# Exploring the interface between a minibinder and a DUF2147 protein

The target, a DUF2147 domain-containing protein from Hyphomicrobiales: MNRRTSFLLAFPLAAAPGLAEASELAGVWARGDGKARVLVEQCGDDLCATNVWVRPGTRNERVGDTLVMDVDPVGPSRYEGRARDVRRGLTYSMEISLDGAAMETRGCILGKLICRSANWTSLN

The starting design, a minibinder of 69 residues: MESKELREEKEKYLKALEKFFASFDEDLDPNVDVEVSDDEIKMTVGNVVMRFRKNSSGGVTFTIEKEEV

Computed backbone of the complex, before any changes:
Amino acid sequence: MNRRTSFLLAFPLAAAPGLAEASELAGVWARGDGKARVLVEQCGDDLCATNVWVRPGTRNERVGDTLVMDVDPVGPSRYEGRARDVRRGLTYSMEISLDGAAMETRGCILGKLICRSANWTSLN
Amino acid sequence: MESKELREEKEKYLKALEKFFASFDEDLDPNVDVEVSDDEIKMTVGNVVMRFRKNSSGGVTFTIEKEEV
């Protein structure tokens, strides 16, 4: 006599899946020539680098200019893929490397025969 | 004298280069050199050589190579 069996189903508290927006490329970066600062953030399946500041007198850039980057990791802190300059409608190859708070970006056109690089410092 | 077809194709590539350099806040590379012959336009950017030659179908044959460094 006295069969009290309580079936308490213990539901483990499931940790909410965190949105991993952690990309070491994300954040605010200052270009080494002092002419621009960009915000890098996820945009859809890509990364967008958007000018959030442009030094007065800069001829070829505007606040709001956006580079849409479709890049994948190819090694430790190294990324490769394509970048699209939205306003100019130009796509070129993109290579990115990081070293601490420093970033180097290299764009190439015409089968990677013509390239230009930029250096960036994290403002985070 | 360059043909219309060769000139139009050359200008297409010059415009793409101009946009590319502008994306890096630069003017078109001042080392761009253009040589015109009867049936070919040769453009040189640094050690990269581009050749534009009119083909038999009315279009332009484009070749590009990097000279040894």

The site lies mostly on the target's strands. There, Leu90, Tyr92, Gly107, Cys108 and Cys115 form a largely nonpolar surface that continues across Ile109, Leu113, Ile114 and the loop residue Leu110. Charged target residues, including Asp85, Arg88 and Arg116, accompany this surface, and nearby loops carry Asp33, Lys35, Asn60 and Glu61. The binder meets the site with its first helix, the following loop and several strands.

Every structure and every effect on binding described here comes from computation, with no experiment behind it. Each mutant is made from the best design so far, initially the starting design, and compared with it.

## 1. Phe24 to Glu

What happens when the binder's first helix ends in an acid instead of an aromatic residue? Phe24 to Glu ranks far worse and is dropped. The original ring rests against the target's Tyr92, Gly107 and Arg116, whereas the mutant cannot be placed reliably. Although glutamate could in principle pair with arginine, charge seems a poor replacement for a broad, flat packing surface.

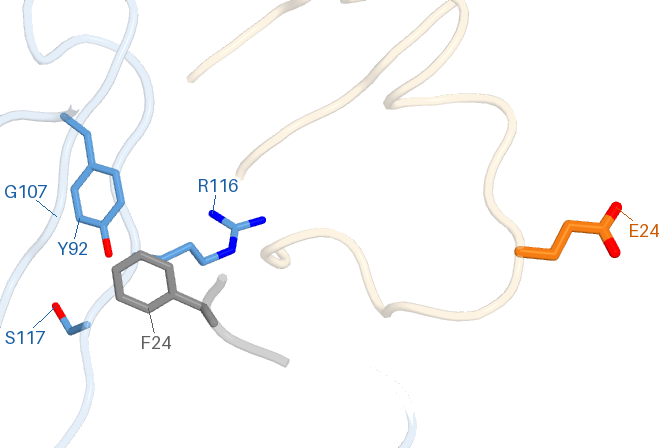
Phe24 to Glu near target Tyr92, Gly107 and Arg116, with the old side chain gray, the new one orange and target residues blue. Here and below, any dashes link polar atoms that lie close in one sampled model; the text follows the consensus of the predictions, so the two can differ.

## 2. Asp25 to Leu

How does the binder's adjoining loop respond to a hydrophobic residue? Asp25 to Leu is predicted to diminish binding greatly and is set aside. The aspartate has mixed surroundings on the target: it forms a salt bridge with Lys35 and a hydrogen bond to the Asn60 backbone, but sits near the like charges of Asp33 and Glu61. The mutant yields no dependable model, perhaps because a bulky, greasy group suits this polar spot poorly.

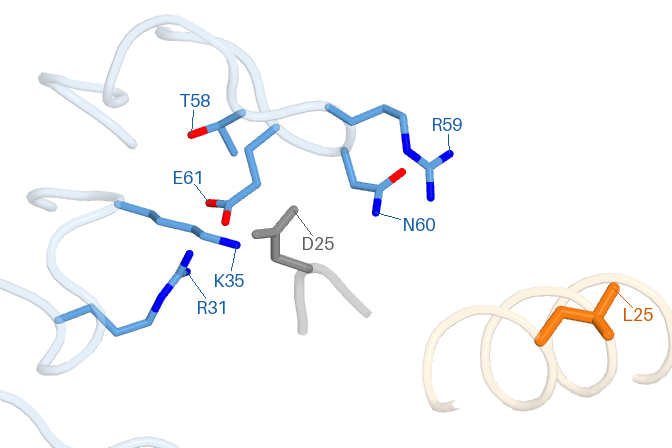
Asp25 to Leu, shown with target Lys35, Asn60 and Glu61.

## 3. Glu26 to Lys

What does reversing a charge in the same loop do? Glu26 to Lys is predicted to destabilize the complex severely, so glutamate stays. The binder's Glu26 forms a salt bridge with the target's Arg116. Lysine would turn that attraction into repulsion, a plausible explanation, although the mutant's position on the target is too uncertain to confirm it.

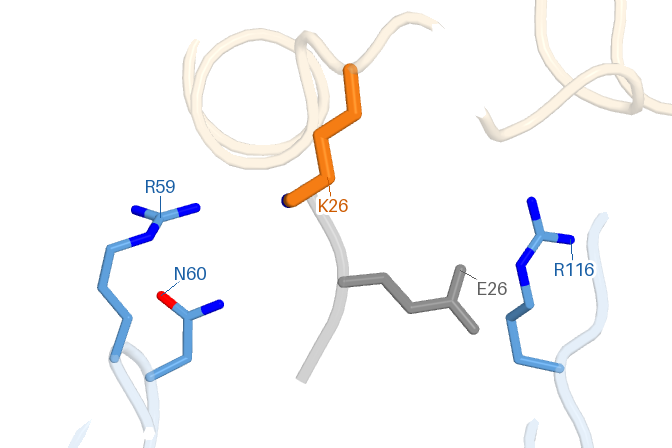
Glu26 to Lys beside target Arg59, Asn60 and Arg116.

## 4. Lys66 to Leu

How does leucine fare in the binder's fourth strand? Lys66 to Leu ranks far worse and is discarded. The lysine lies against the target's Leu113, probably using the hydrocarbon part of its long side chain. Leucine might seem a natural partner for another leucine, yet no trustworthy bound arrangement emerges. The contacts do not explain so large a loss.

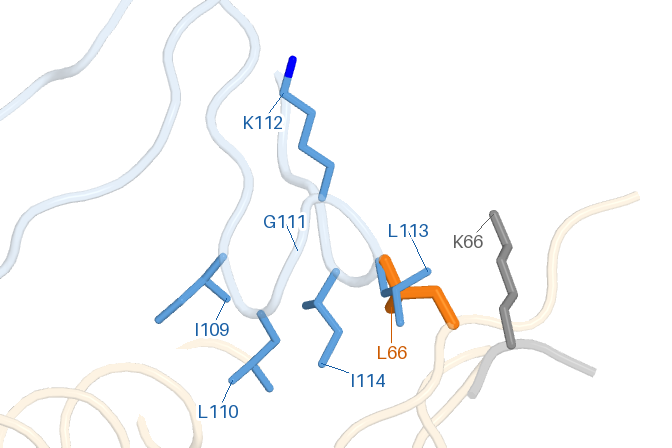
Lys66 to Leu with the target segment from Ile109 to Ile114.

## 5. Ser23 to Trp

What follows when a small residue in the binder's first helix becomes a large one? Ser23 to Trp is predicted to be strongly deleterious and is not kept. Serine makes hydrogen bonds to the target's Asp85 and Tyr92. Tryptophan removes the hydroxyl and probably needs more room than is available, though there is no reliable model of the mutant complex to inspect.

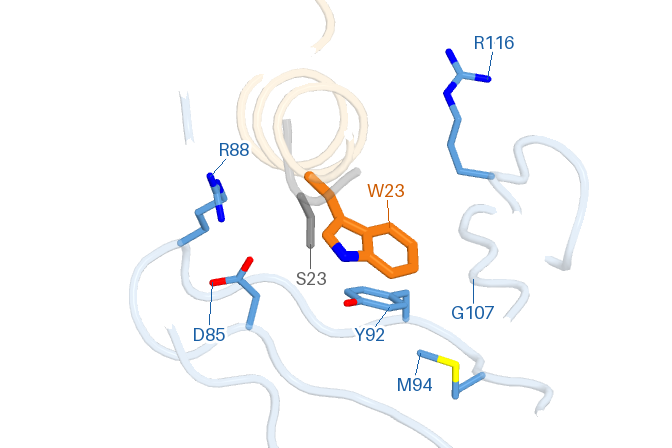
Ser23 to Trp among target Asp85, Arg88 and Tyr92.

## 6. Leu17 to Arg

What is the effect of a positive charge earlier in that helix? Leu17 to Arg is predicted to diminish binding sharply, and leucine remains. In the starting design it nestles among the target's Ile109, Leu110 and Ile114; with arginine, the binder finds no convincing placement. The likely cost is lost hydrophobic packing, compounded by a charge that these nonpolar side chains cannot satisfy.

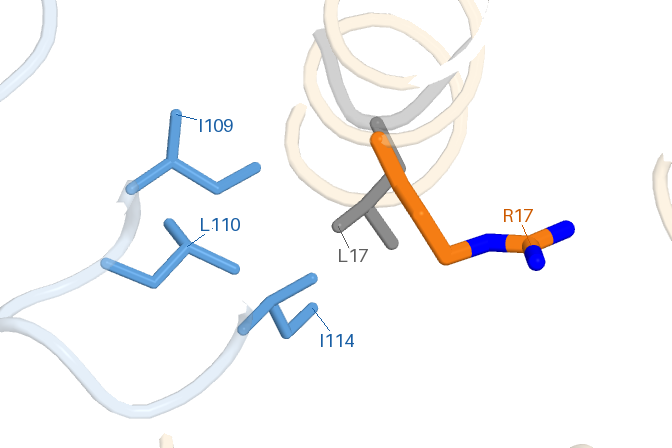
Leu17 to Arg alongside target Ile109, Leu110 and Ile114.

## 7. Phe20 to Met

How does a flexible nonpolar chain compare with a ring in the binder's first helix? Phe20 to Met ranks far worse and is dropped. Phe20 sits at the heart of the site, touching the target's Leu90, Tyr92, Gly107 through Ile109, and Ile114 through Arg116. Methionine leaves the binding geometry unresolved, which suggests that this position needs a particular shape as well as hydrophobicity.

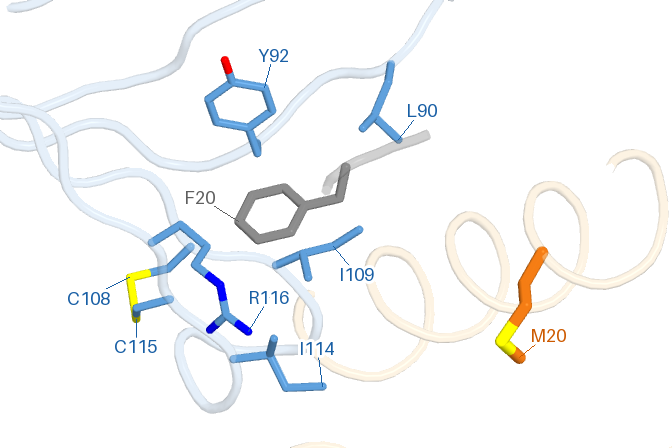
Phe20 to Met, with target Leu90, Tyr92, Ile109 and Ile114.

## 8. Asp25 to Ser

What about a small, neutral, polar residue in the binder's loop? Asp25 to Ser is predicted to be highly deleterious, leaving the starting design in place. Serine removes the negative charge near the target's Asp33 and Glu61, but also gives up the salt bridge to its Lys35. The mutant cannot be positioned with confidence. Relieving repulsion is apparently not enough by itself.

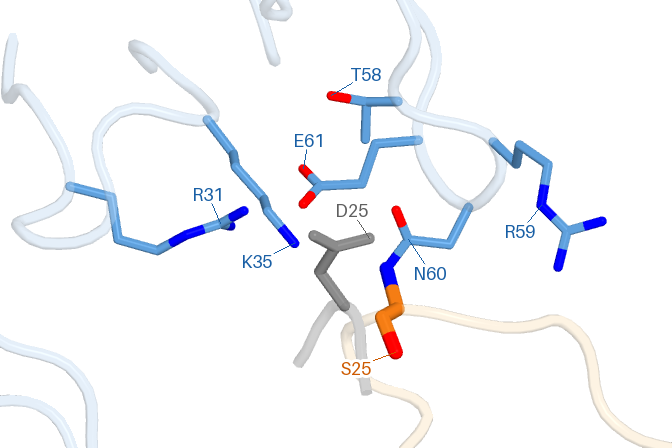
Asp25 to Ser near target Arg31, Lys35 and Glu61.

## 9. Asp25 to Gly

And what if that position has no side chain at all? Asp25 to Gly is predicted to boost binding, and this mutant becomes the best design so far. The salt bridge, hydrogen bond and like-charge contacts disappear, and glycine only grazes the target's Arg31, Asp33, Lys35 and Glu61. Meanwhile, binder Ser23 gains packing against target Tyr92, and binder Phe24 reaches target Ala118.

Leucine and serine also remove the charge, so glycine must offer something else in these models. Its small size or unusual backbone freedom may let the end of the helix settle more closely.

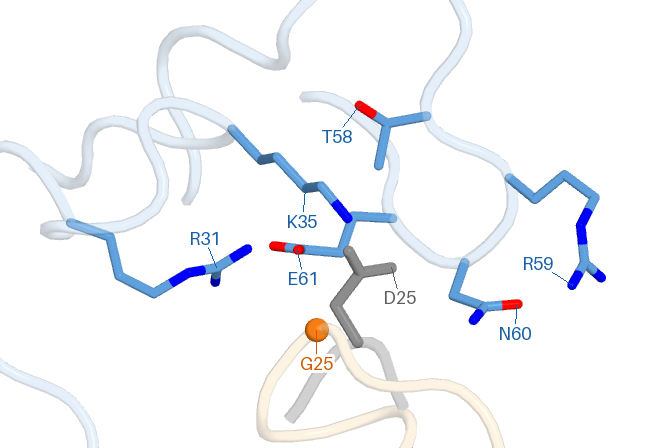
Asp25 to Gly near target Arg31, Lys35 and Glu61.

## 10. Phe20 to Gly

How does glycine fare within the binder's first helix? Phe20 to Gly is predicted to destabilize the complex greatly and is not carried forward. Nothing replaces the ring's packing against the target's Leu90, Tyr92, Ile114 and their neighbours, and no credible bound arrangement remains. The substitution probably leaves a gap in the interface and may also loosen the helix.

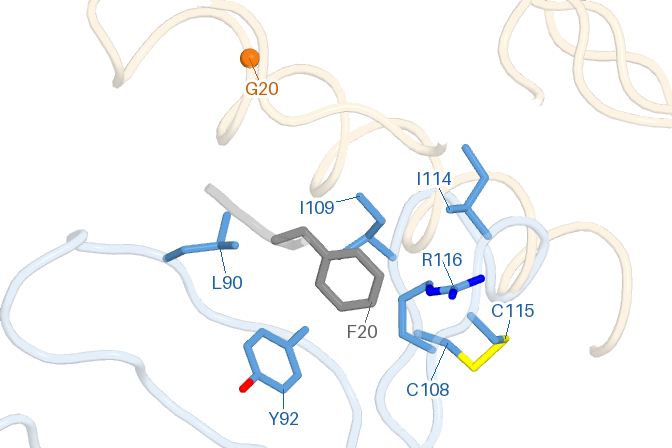
Phe20 to Gly, shown with target Leu90, Tyr92 and Ile114.

## 11. Ile64 to Val

What difference does one carbon make in the binder's fourth strand? Ile64 to Val ranks worse, so isoleucine stays. Isoleucine spans the target's Leu110 and Leu113, while valine reaches only Leu113. Both side chains are branched, nonpolar and comfortable in strands, which points to the shorter reach as the cause.

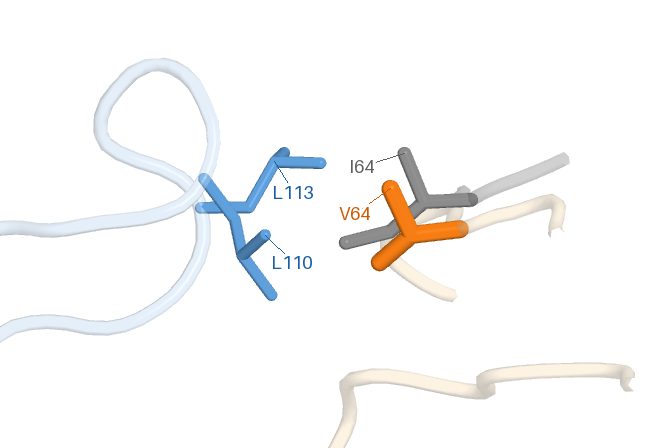
Ile64 to Val beside target Leu110 and Leu113.

## 12. Phe20 to Asn

What does an amide do at the binder's position 20? Phe20 to Asn is predicted to diminish binding drastically and is discarded. Where phenylalanine fits among the target's Leu90, Tyr92, Ile109 and Ile114, asparagine gives no well-defined complex. It would fill less space, and burying its polar group would probably cost hydrogen bonds to water without adequate replacements.

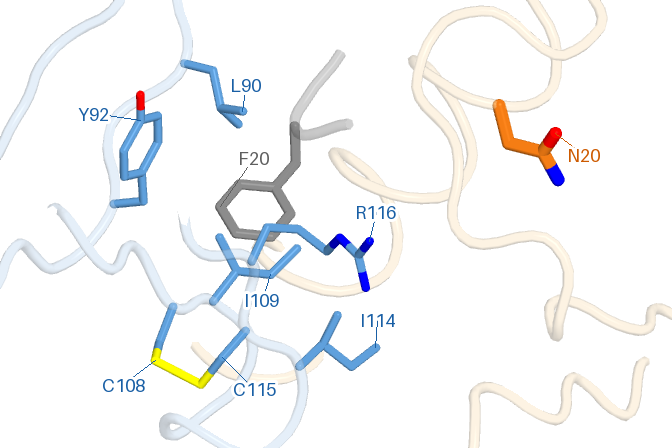
Phe20 to Asn among target Leu90, Tyr92, Ile109 and Ile114.

## 13. Phe20 to Tyr

What if the ring stays and acquires a hydroxyl? Phe20 to Tyr ranks far worse, and phenylalanine is retained. Tyrosine keeps most of the packing, apart from target Cys115, and adds hydrogen bonds to the target backbone at Gly107, Ile114 and Arg116. Binder Glu26 also gains a backbone hydrogen bond with target Asn60.

However, the binder's Tyr13 and Leu17 lose their packing on the target's Leu110 and Ile114, respectively, and binder Ser23 loses its hydrogen bond to target Tyr92. Accommodating the hydroxyl seems to shift the helix, costing more than the new bonds return.

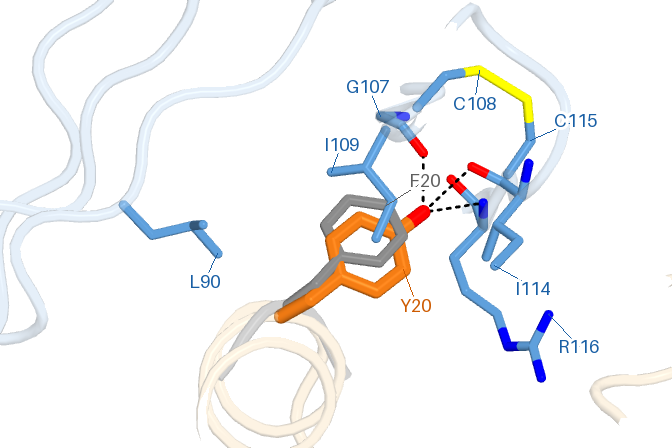
Phe20 to Tyr with target Gly107, Ile114 and Arg116.

## 14. Glu26 to Leu

How does an uncharged side chain behave at the binder's loop position 26? Glu26 to Leu is predicted to be deleterious and is set aside. Leucine still leans against the target's Arg116, but cannot form glutamate's salt bridge. Together with the lysine mutant, this suggests that the negative charge contributes something that simple contact does not.

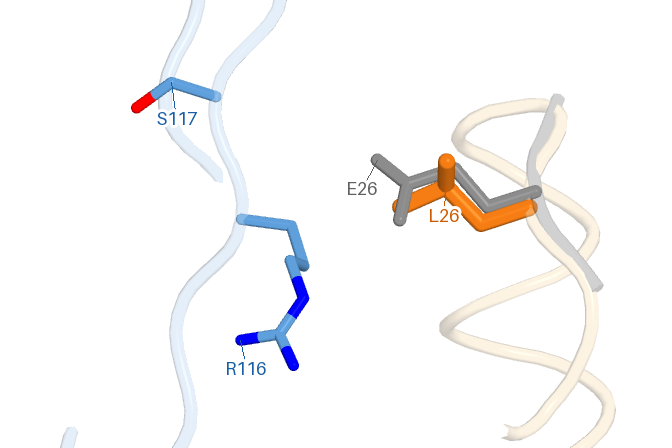
Glu26 to Leu next to target Arg116 and Ser117.

## 15. Ala16 to Ile

What comes of adding nonpolar bulk midway along the binder's first helix? Ala16 to Ile is predicted to stabilize the complex, and it joins Gly25 in the best design so far. Alanine just brushes the target's Leu90, while isoleucine lightly touches both Leu90 and Ile109. It may cover a little more hydrophobic surface at the rim, though such faint contacts explain the gain only tentatively.

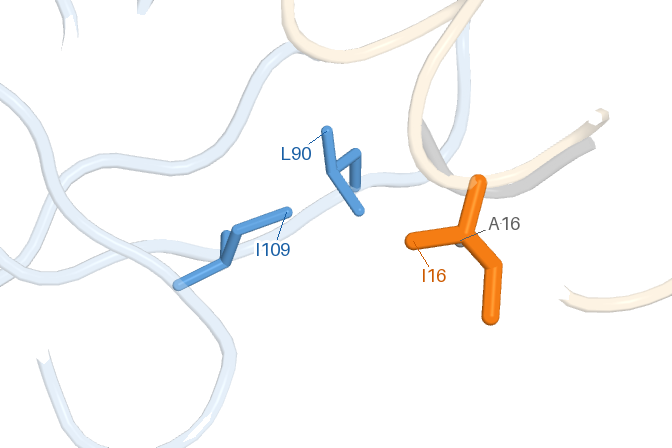
Ala16 to Ile beside target Leu90 and Ile109.

## 16. Tyr13 to Phe

What happens when a ring one turn earlier in the helix has its hydroxyl removed? Tyr13 to Phe ranks far worse and is dropped. Either ring rests on the target's Leu110, and the visible loss is at the far end of the helix, where binder Phe24 no longer meets target Ala118. A subtle repositioning is possible, but the local contacts do not account for the size of the effect.

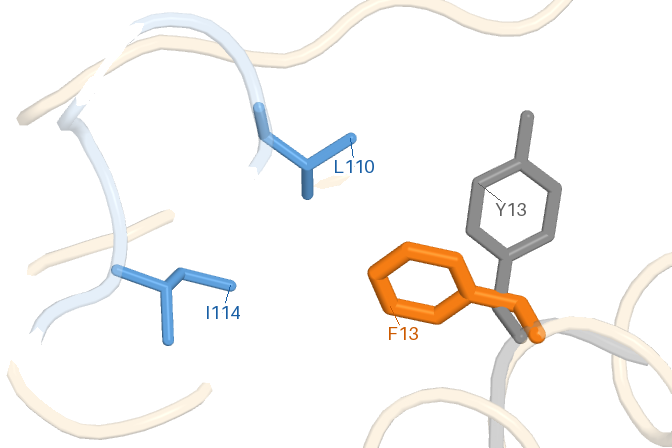
Tyr13 to Phe, shown with target Leu110 and Ile114.

## 17. Lys66 to Tyr

How does an aromatic residue fare in the binder's fourth strand? Lys66 to Tyr is predicted to diminish binding, so lysine stays. Tyrosine gives up the contact with target Leu113 and finds no consistent partner, although binder Val45 gains packing against target Ile114. Since leucine also ranks below lysine here, lysine's flexible reach or its polar tip may matter.

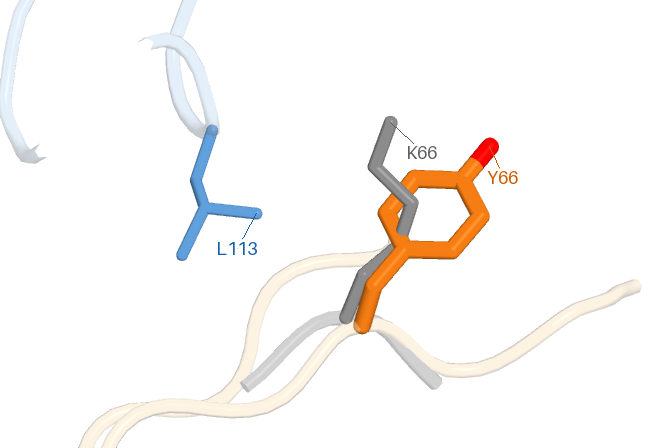
Lys66 to Tyr near target Leu113.

## 18. Leu17 to Ala

What does shortening the binder's helical residue 17 do? Leu17 to Ala is predicted to be strongly deleterious and is not kept. In the best design so far, leucine presses against the target's Ile114, whereas alanine merely skims its Ile109. Alanine suits helices well, so lost nonpolar contact is the likelier cause, in keeping with the arginine mutant.

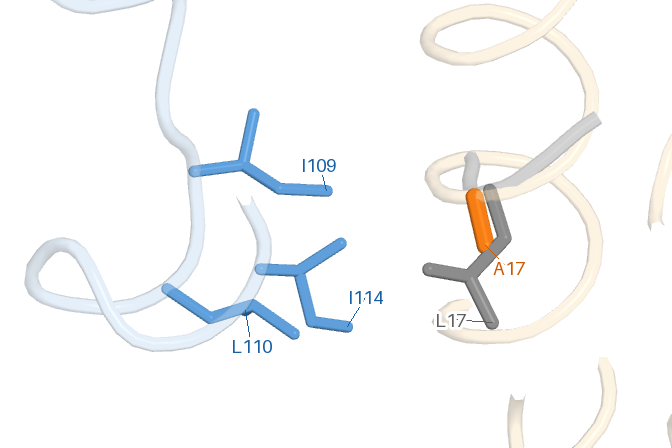
Leu17 to Ala alongside target Ile109, Leu110 and Ile114.

## 19. Phe24 to Gln

How does a neutral amide compare with the ring at the end of the binder's first helix? Phe24 to Gln ranks far worse and is discarded. Phenylalanine covers the target's Tyr92, Gly107 and Arg116 through Ala118. Glutamine keeps only the packing on Arg116 and makes a hydrogen bond to Tyr92.

Its neighbours also rearrange: binder Lys19 moves from target Arg88 to Leu90, binder Ser23 shifts its packing from target Tyr92 to Asp85, and binder Glu26 gains a backbone hydrogen bond with target Asn60. As with glutamate, a polar group appears unable to make up for the ring's broad coverage.

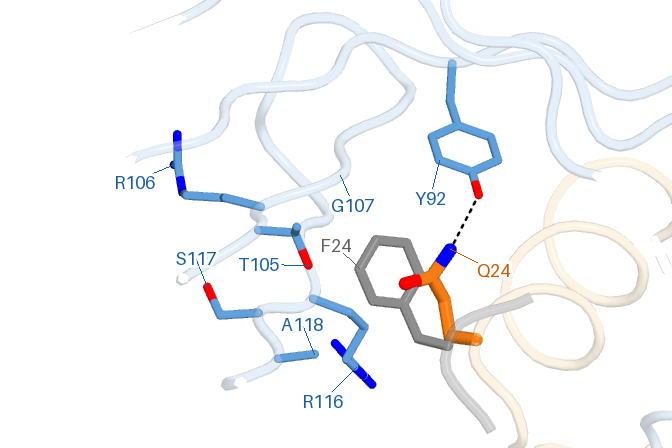
Phe24 to Gln among target Tyr92, Gly107, Arg116 and Ala118.

## What this target wants from a binder

The best design overall carries Ala16 to Ile and Asp25 to Gly. It ranks far better than the starting design, and its interface is predicted with confidence.

Its sequence: MESKELREEKEKYLKILEKFFASFGEDLDPNVDVEVSDDEIKMTVGNVVMRFRKNSSGGVTFTIEKEEV

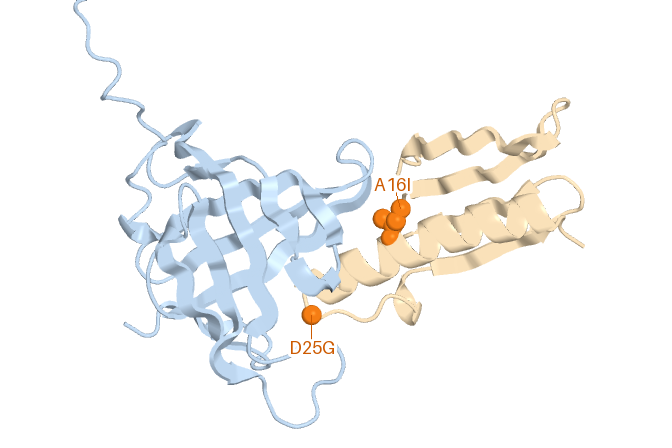
The whole final complex, with the target pale blue, the binder pale orange and the side chains that differ from the start as orange spheres.

The predictions favor a helix that lays nonpolar side chains across the target's strands. Binder Phe20 is central and outranks every replacement tried, even tyrosine. Binder Phe24 extends the aromatic packing over target Tyr92 and Arg116, and binder Leu17 supplies hydrophobic bulk against target Ile114. Around the target's Leu110 and Leu113, the models prefer the reach of binder Ile64 and, for less clear reasons, Tyr13 and Lys66. At binder position 16, isoleucine is favored over alanine.

On the polar side, the predictions favor a small hydrogen-bonding residue at binder position 23, facing target Asp85 and Tyr92, and an acid at binder position 26, paired with target Arg116. Between them, at position 25, they prefer glycine to aspartate, serine or leucine. They disfavor putting charge into the nonpolar patch, shortening side chains that pack there, crowding the serine's position, and trading broad aromatic contact for extra hydrogen bonds.